A nanobody against octaprenyl diphosphate synthase

The target is a bacterial octaprenyl diphosphate synthase, with this sequence: MVEIGHMRIMEIMSEATNTIAEGEVMQLNNCGNPDTTKEQYLEVIYRKTAKLFESAATIGAVLAGQSNKIEASLNIFGQEMGMAYQLIDDALDYSSSYEMMGKEVGDDLSEGKPTLPLIYALERANPEMQMIIRDAITKKDASHSNKIIDCIEQTGSLALTESKAREASKKAIIALNQLPNNQYKEALISLAEFTVNRSF

The starting nanobody, numbered sequentially along its chain like the target, is: QVQLQESGGGLVQAGGSLRLSCVASGRTDDLFAIVWFRQAPGKERKFVAAIDDIGTRYAESVKGRFTISRDNAKNTVHLQMNSLKPEDTAVYYCHSEDVYSSEEYWGKGTQVTVSS

Every structure and outcome here is a computer prediction, and none has been measured at the bench.

We begin in the binder's CDR2 with D52T, and the result is a large predicted loss. In the starting design, Asp52 forms a salt bridge with the target's Arg166, and it both hydrogen bonds to Ser163 and rests against it. Threonine can still hydrogen bond, but it is neutral and branches close to the backbone. This variant has no reliable docking position, so we cannot inspect its contacts. We can only infer that the carboxylate matters.

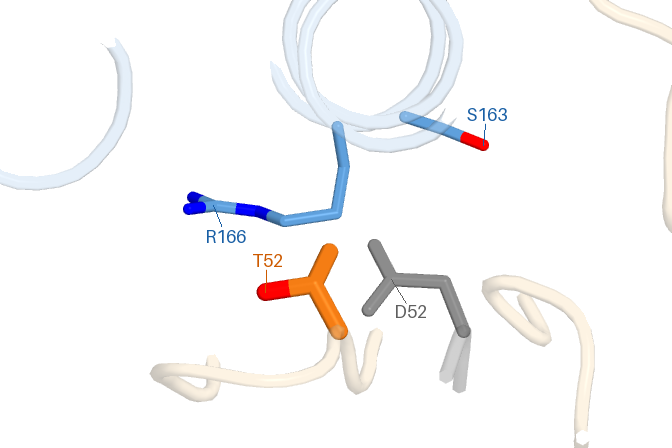
The D52T mutation beside Ser163 and Arg166, with the old side chain in gray, the new one in orange and target residues in blue. Here and below, any dashes link polar atoms that lie close in one sampled model; the text follows the consensus of the predictions, so the two can differ.

F32I, in CDR1, leaves the prediction essentially unchanged. The binder's Phe32 lies across the target's Leu160, Ser163, Lys164 and Glu167, and isoleucine keeps all of these except Glu167. Elsewhere, the binder's Asp30 finds a salt bridge with Lys171, and the backbone of its Asp98 hydrogen bonds to Lys164. A smaller hydrophobic side chain seems adequate, perhaps helped by those adjustments, but it offers no advantage, and we keep phenylalanine.

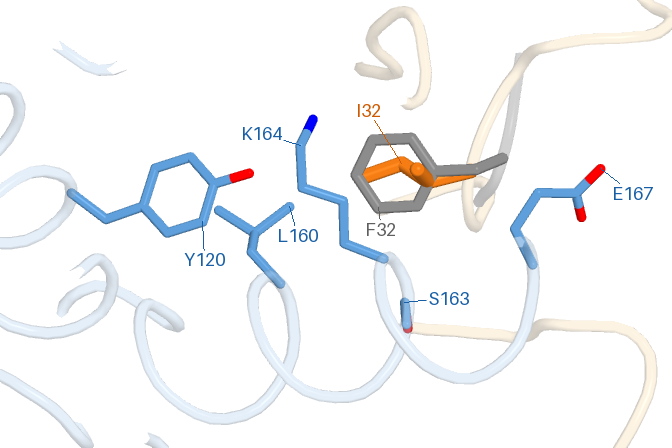
F32I with the target's Tyr120, Leu160, Ser163, Lys164 and Glu167.

Back in CDR2, D53L brings a large predicted loss. The binder's Asp53 has mixed surroundings: it pairs with the target's Lys170 but sits near the like charge of Glu167. Leucine removes that repulsion and still touches Lys170, yet it gives up the salt bridge. The binder also loses some packing against Leu160, Thr155 and Ser163. The likely lesson is that the attraction is worth more than the repulsion costs.

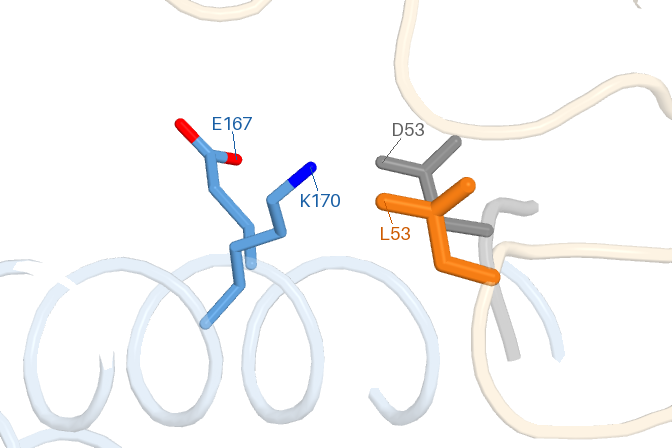
D53L with the target's Glu167 and Lys170.

Next comes F32R, a predicted loss against the starting design. Arginine makes a salt bridge with the target's Glu167, but it places a positive charge near Lys164 and abandons the packing that phenylalanine provided. Contacts shift elsewhere too, with the binder's Glu97 no longer resting on Tyr120. Since isoleucine is tolerated, this position appears to prefer a nonpolar side chain to a positive one.

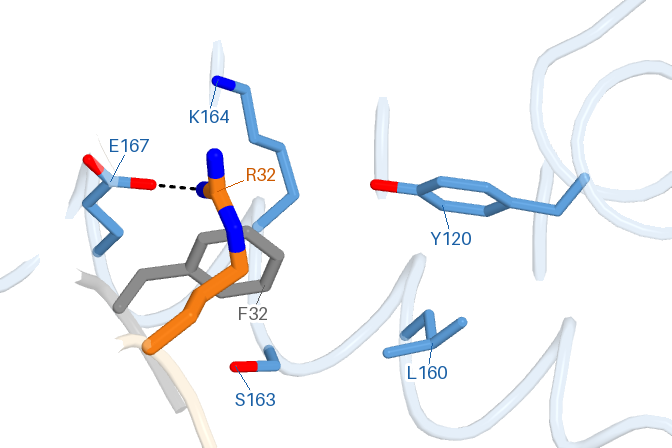
F32R among the target's Tyr120, Leu160, Ser163, Lys164 and Glu167.

In CDR3, Y100L makes no appreciable difference to the prediction. The ring of the binder's Tyr100 leans on the target's Lys171, whereas leucine finds no lasting partner. The binder's Phe32 also slips off Leu160. Apparently neither contact carries much weight, and tyrosine stays.

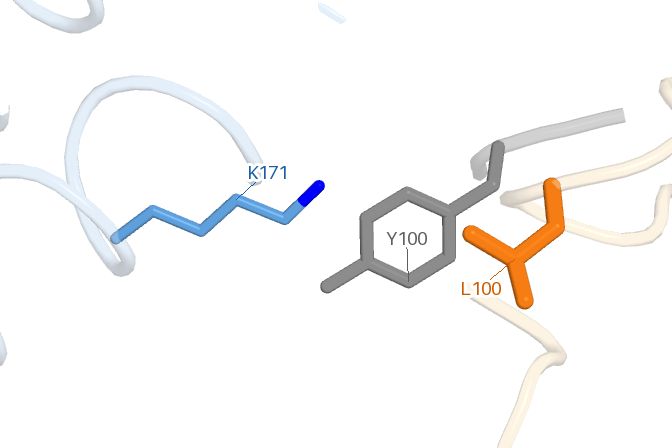
Y100L beside the target's Lys171.

The next variant combines F32P in CDR1 with R57I in CDR2, and the predicted loss is large. In the starting design, the binder's Arg57 rests on the target's Ala159 and forms a salt bridge with Glu162, although it is also near the positive Arg166. Isoleucine cannot make that bridge, while proline removes the ring at position 32 and constrains the loop's backbone. The variant cannot be placed on the target with confidence, and we cannot divide the blame between the mutations.

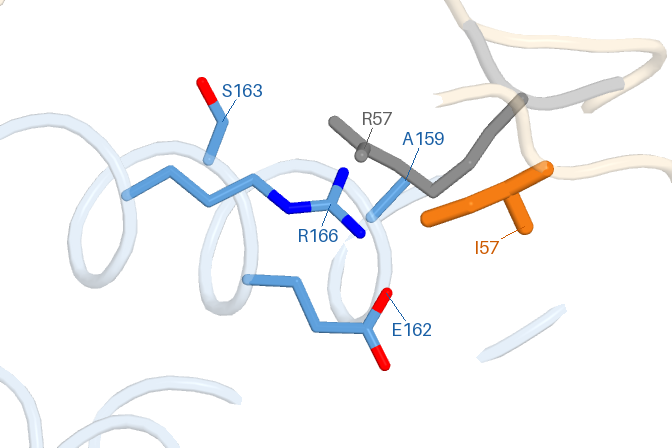
R57I with the target's Ala159, Glu162, Ser163 and Arg166.

R57F on its own gives a predicted loss. Phenylalanine packs against the target's Ala159, Glu162 and Arg166, and it removes the like-charge pairing with Arg166. However, the salt bridge to Glu162 is gone, as is the contact between the binder's Phe32 and Leu160. As at position 53, nonpolar contact seems a poor substitute for a charge pair.

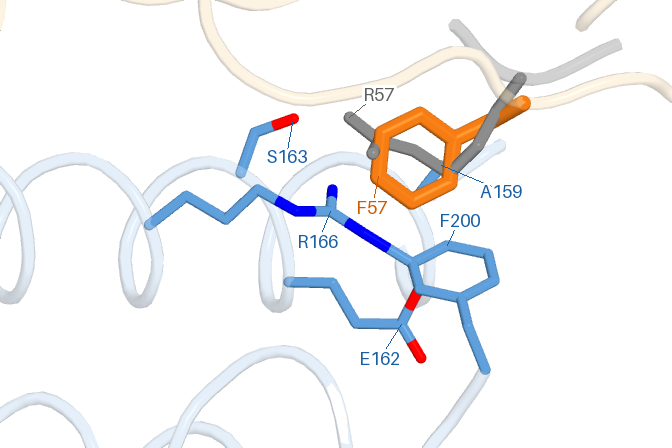
R57F with the target's Ala159, Glu162, Ser163, Arg166 and Phe200.

With D52S we see a large predicted loss. Serine is small and unbranched, and its hydroxyl could in principle hydrogen bond to the target's Ser163, but it cannot replace the salt bridge to Arg166. No dependable binding arrangement emerges. Because serine and threonine fare alike, the missing carboxylate is a better explanation than threonine's branching.

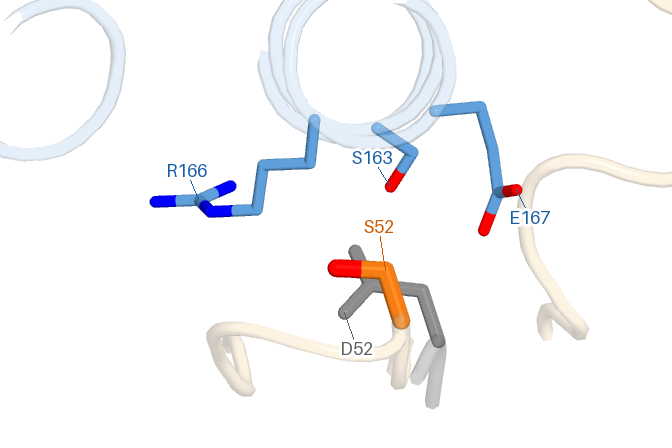
D52S with the target's Ser163, Arg166 and Glu167.

I54W, also in CDR2, comes out as a predicted loss. The binder's Ile54 packs against the target's Arg166, and tryptophan keeps that contact while extending to Lys170. Its neighbors appear to pay for this: the binder's Asp52 stops packing on Ser163, and Asp53 stops packing on Lys170. Phe32 loses Leu160 as well. The bulky ring plausibly disturbs a loop that already fits, so the starting design remains the best so far.

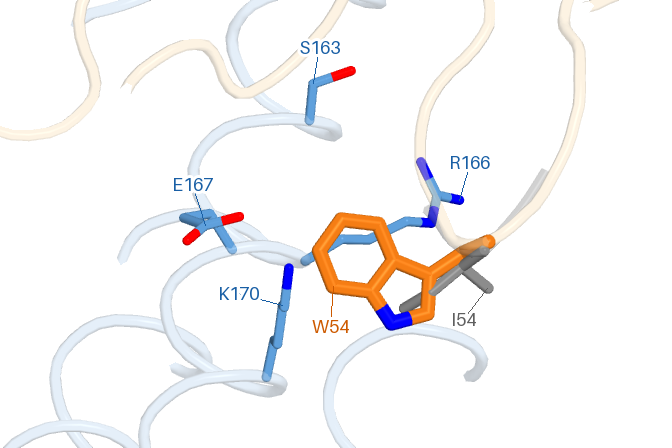
I54W with the target's Ser163, Arg166, Glu167 and Lys170.

Now take S102L in CDR3, which produces a large predicted gain. The binder's Ser102 touches the target's Lys38 and hydrogen bonds to it through the backbone. Leucine keeps these interactions and reaches on to Glu39 and Leu42. It probably covers a nonpolar patch, formed by Leu42 and the carbon stems of its charged neighbors, that serine is too small to fill. New packing also appears elsewhere, with the binder's Asp52 on Arg166, Arg57 on Leu158 and His95 on Leu160. This becomes the best design so far, and we carry Leu102 forward.

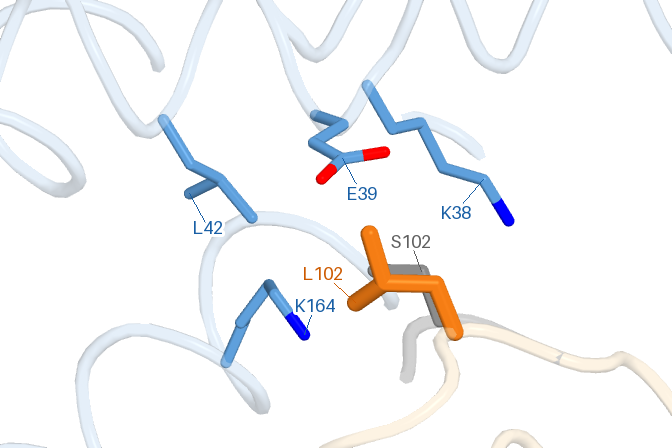
S102L with the target's Lys38, Glu39, Leu42 and Lys164.

On that background, E104Q yields a predicted gain. The binder's Glu104, in CDR3, has salt bridges to the target's Lys38 and Arg124, but it lies close to the negative Glu123. Glutamine has nearly the same shape and no charge, and its amide can both donate and accept hydrogen bonds. It gives up the salt bridges and hydrogen bonds to Glu123 and Arg124. Unlike leucine at position 53, it turns the repelling neighbor into a polar partner, which may be why removing a charge pays here. Gln104 joins Leu102 in the best design so far.

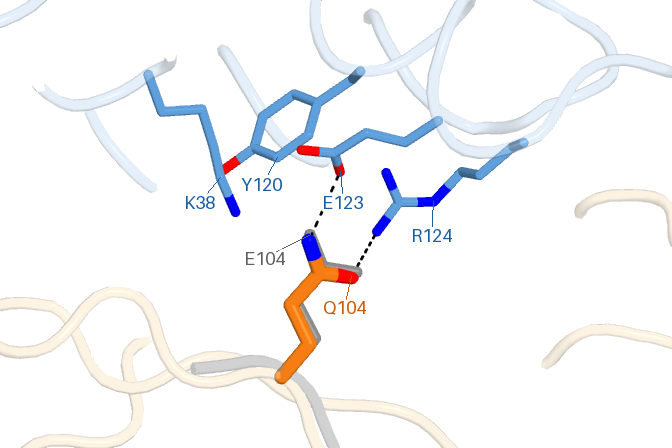
E104Q with the target's Lys38, Tyr120, Glu123 and Arg124.

Pairing I54K with R57W in CDR2 leads to a predicted loss. Lysine only grazes the target's Arg166 and Glu193, where isoleucine sat firmly against Arg166. Tryptophan spreads over Ala159, Glu162, Ser163 and Arg166, but it trades the salt bridge with Glu162 for a hydrogen bond. The binder's Asp53 also loses its packing on Lys170. The result agrees with the earlier losses at both positions, though it cannot tell us how much each mutation contributes.

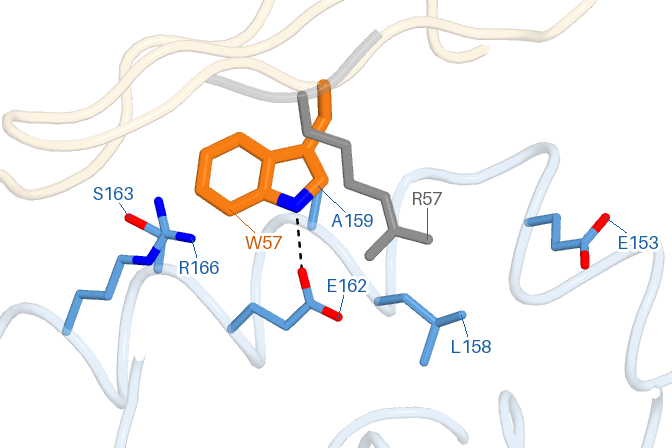
R57W with the target's Glu153, Leu158, Ala159, Glu162, Ser163 and Arg166.

For Y100E, the prediction is about level with the best design so far. By now the binder's Tyr100 hydrogen bonds to the target's Lys171 as well as leaning on it, and glutamate replaces those contacts with a salt bridge. Tyrosine, leucine and glutamate have each performed much like the design they are compared with, which suggests that this position contributes little. We keep tyrosine.

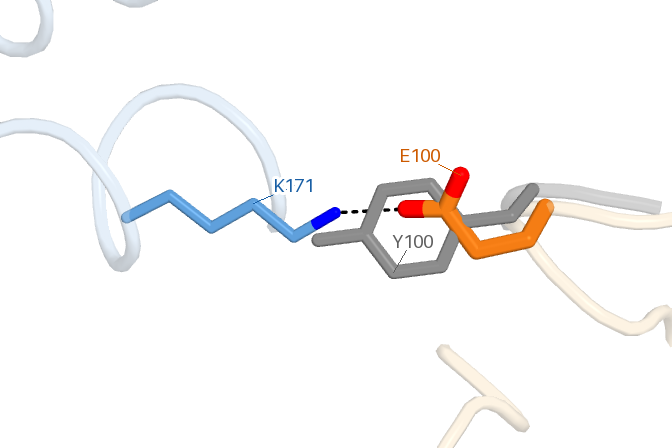
Y100E beside the target's Lys171.

We return to D52S, now with Leu102 and Gln104 in place, and it again causes a large predicted loss. In this background the binder's Asp52 packs against both Ser163 and Arg166 of the target, alongside its hydrogen bond and salt bridge. With serine, the complex once more has no trustworthy modelled arrangement. The improvements in CDR3 evidently do not make the aspartate dispensable.

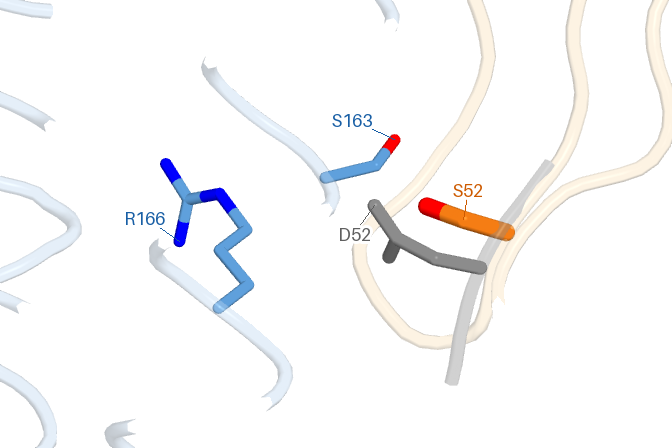
D52S beside the target's Ser163 and Arg166.

A33V in CDR1 together with V99N in CDR3 delivers a predicted gain. The binder's Ala33 hardly reaches the target's Ser163, while the larger valine packs against it. At position 99, valine rests on Glu167 and Lys171. Asparagine keeps the Glu167 contact and hydrogen bonds to Lys164 through both side chain and backbone. Meanwhile, the binder's Glu97 loses its salt bridge to Lys164, and Phe32 leaves Leu160. Closer packing and new hydrogen bonds could each help, but neither mutation is tested alone, so the credit belongs to the pair. We keep both.

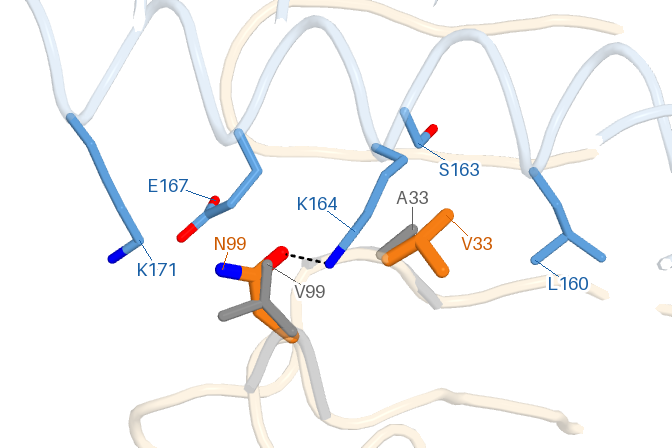
V99N and A33V with the target's Leu160, Ser163, Lys164, Glu167 and Lys171.

The best design overall carries A33V, V99N, S102L and E104Q. It represents a large predicted gain over the start, and its interface is modelled with confidence. Its sequence is: QVQLQESGGGLVQAGGSLRLSCVASGRTDDLFVIVWFRQAPGKERKFVAAIDDIGTRYAESVKGRFTISRDNAKNTVHLQMNSLKPEDTAVYYCHSEDNYSLEQYWGKGTQVTVSS

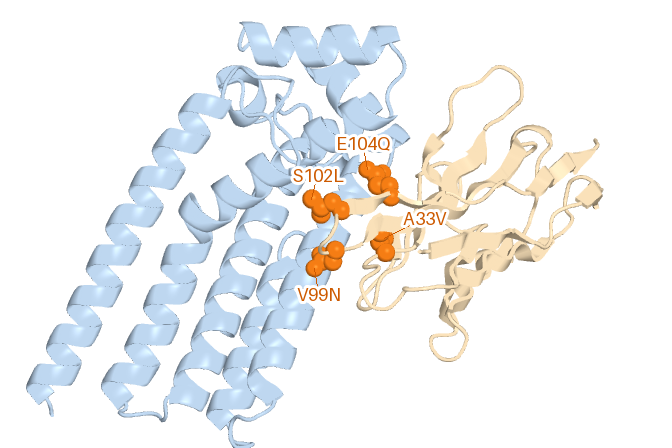
The whole final complex, with the target in pale blue, the binder in pale orange and the side chains that differ from the start as orange spheres.

So what does this target want from a binder? The predictions favor a CDR2 that matches the charges along one target helix: Asp52 for Arg166 and Ser163, Asp53 for Lys170, and Arg57 for Glu162, with the compact Ile54 against Arg166. In CDR3, they favor hydrophobic leucine at 102 against Lys38, Glu39 and Leu42, and a neutral amide at 104 for Glu123 and Arg124. Val33 and Asn99 are favored as a pair. Position 32 accepts phenylalanine or isoleucine, and position 100 tolerates quite different side chains.

The binder's framework residues Phe37, Glu44 and Phe47 also touch the target, as do His95 and Glu97 in CDR3, but no variant tests their importance. The predictions argue against neutral replacements for the charged CDR2 residues, tryptophan at 54 and arginine at 32. Added bulk is favored where it covers nonpolar surface while preserving the polar contacts already in place.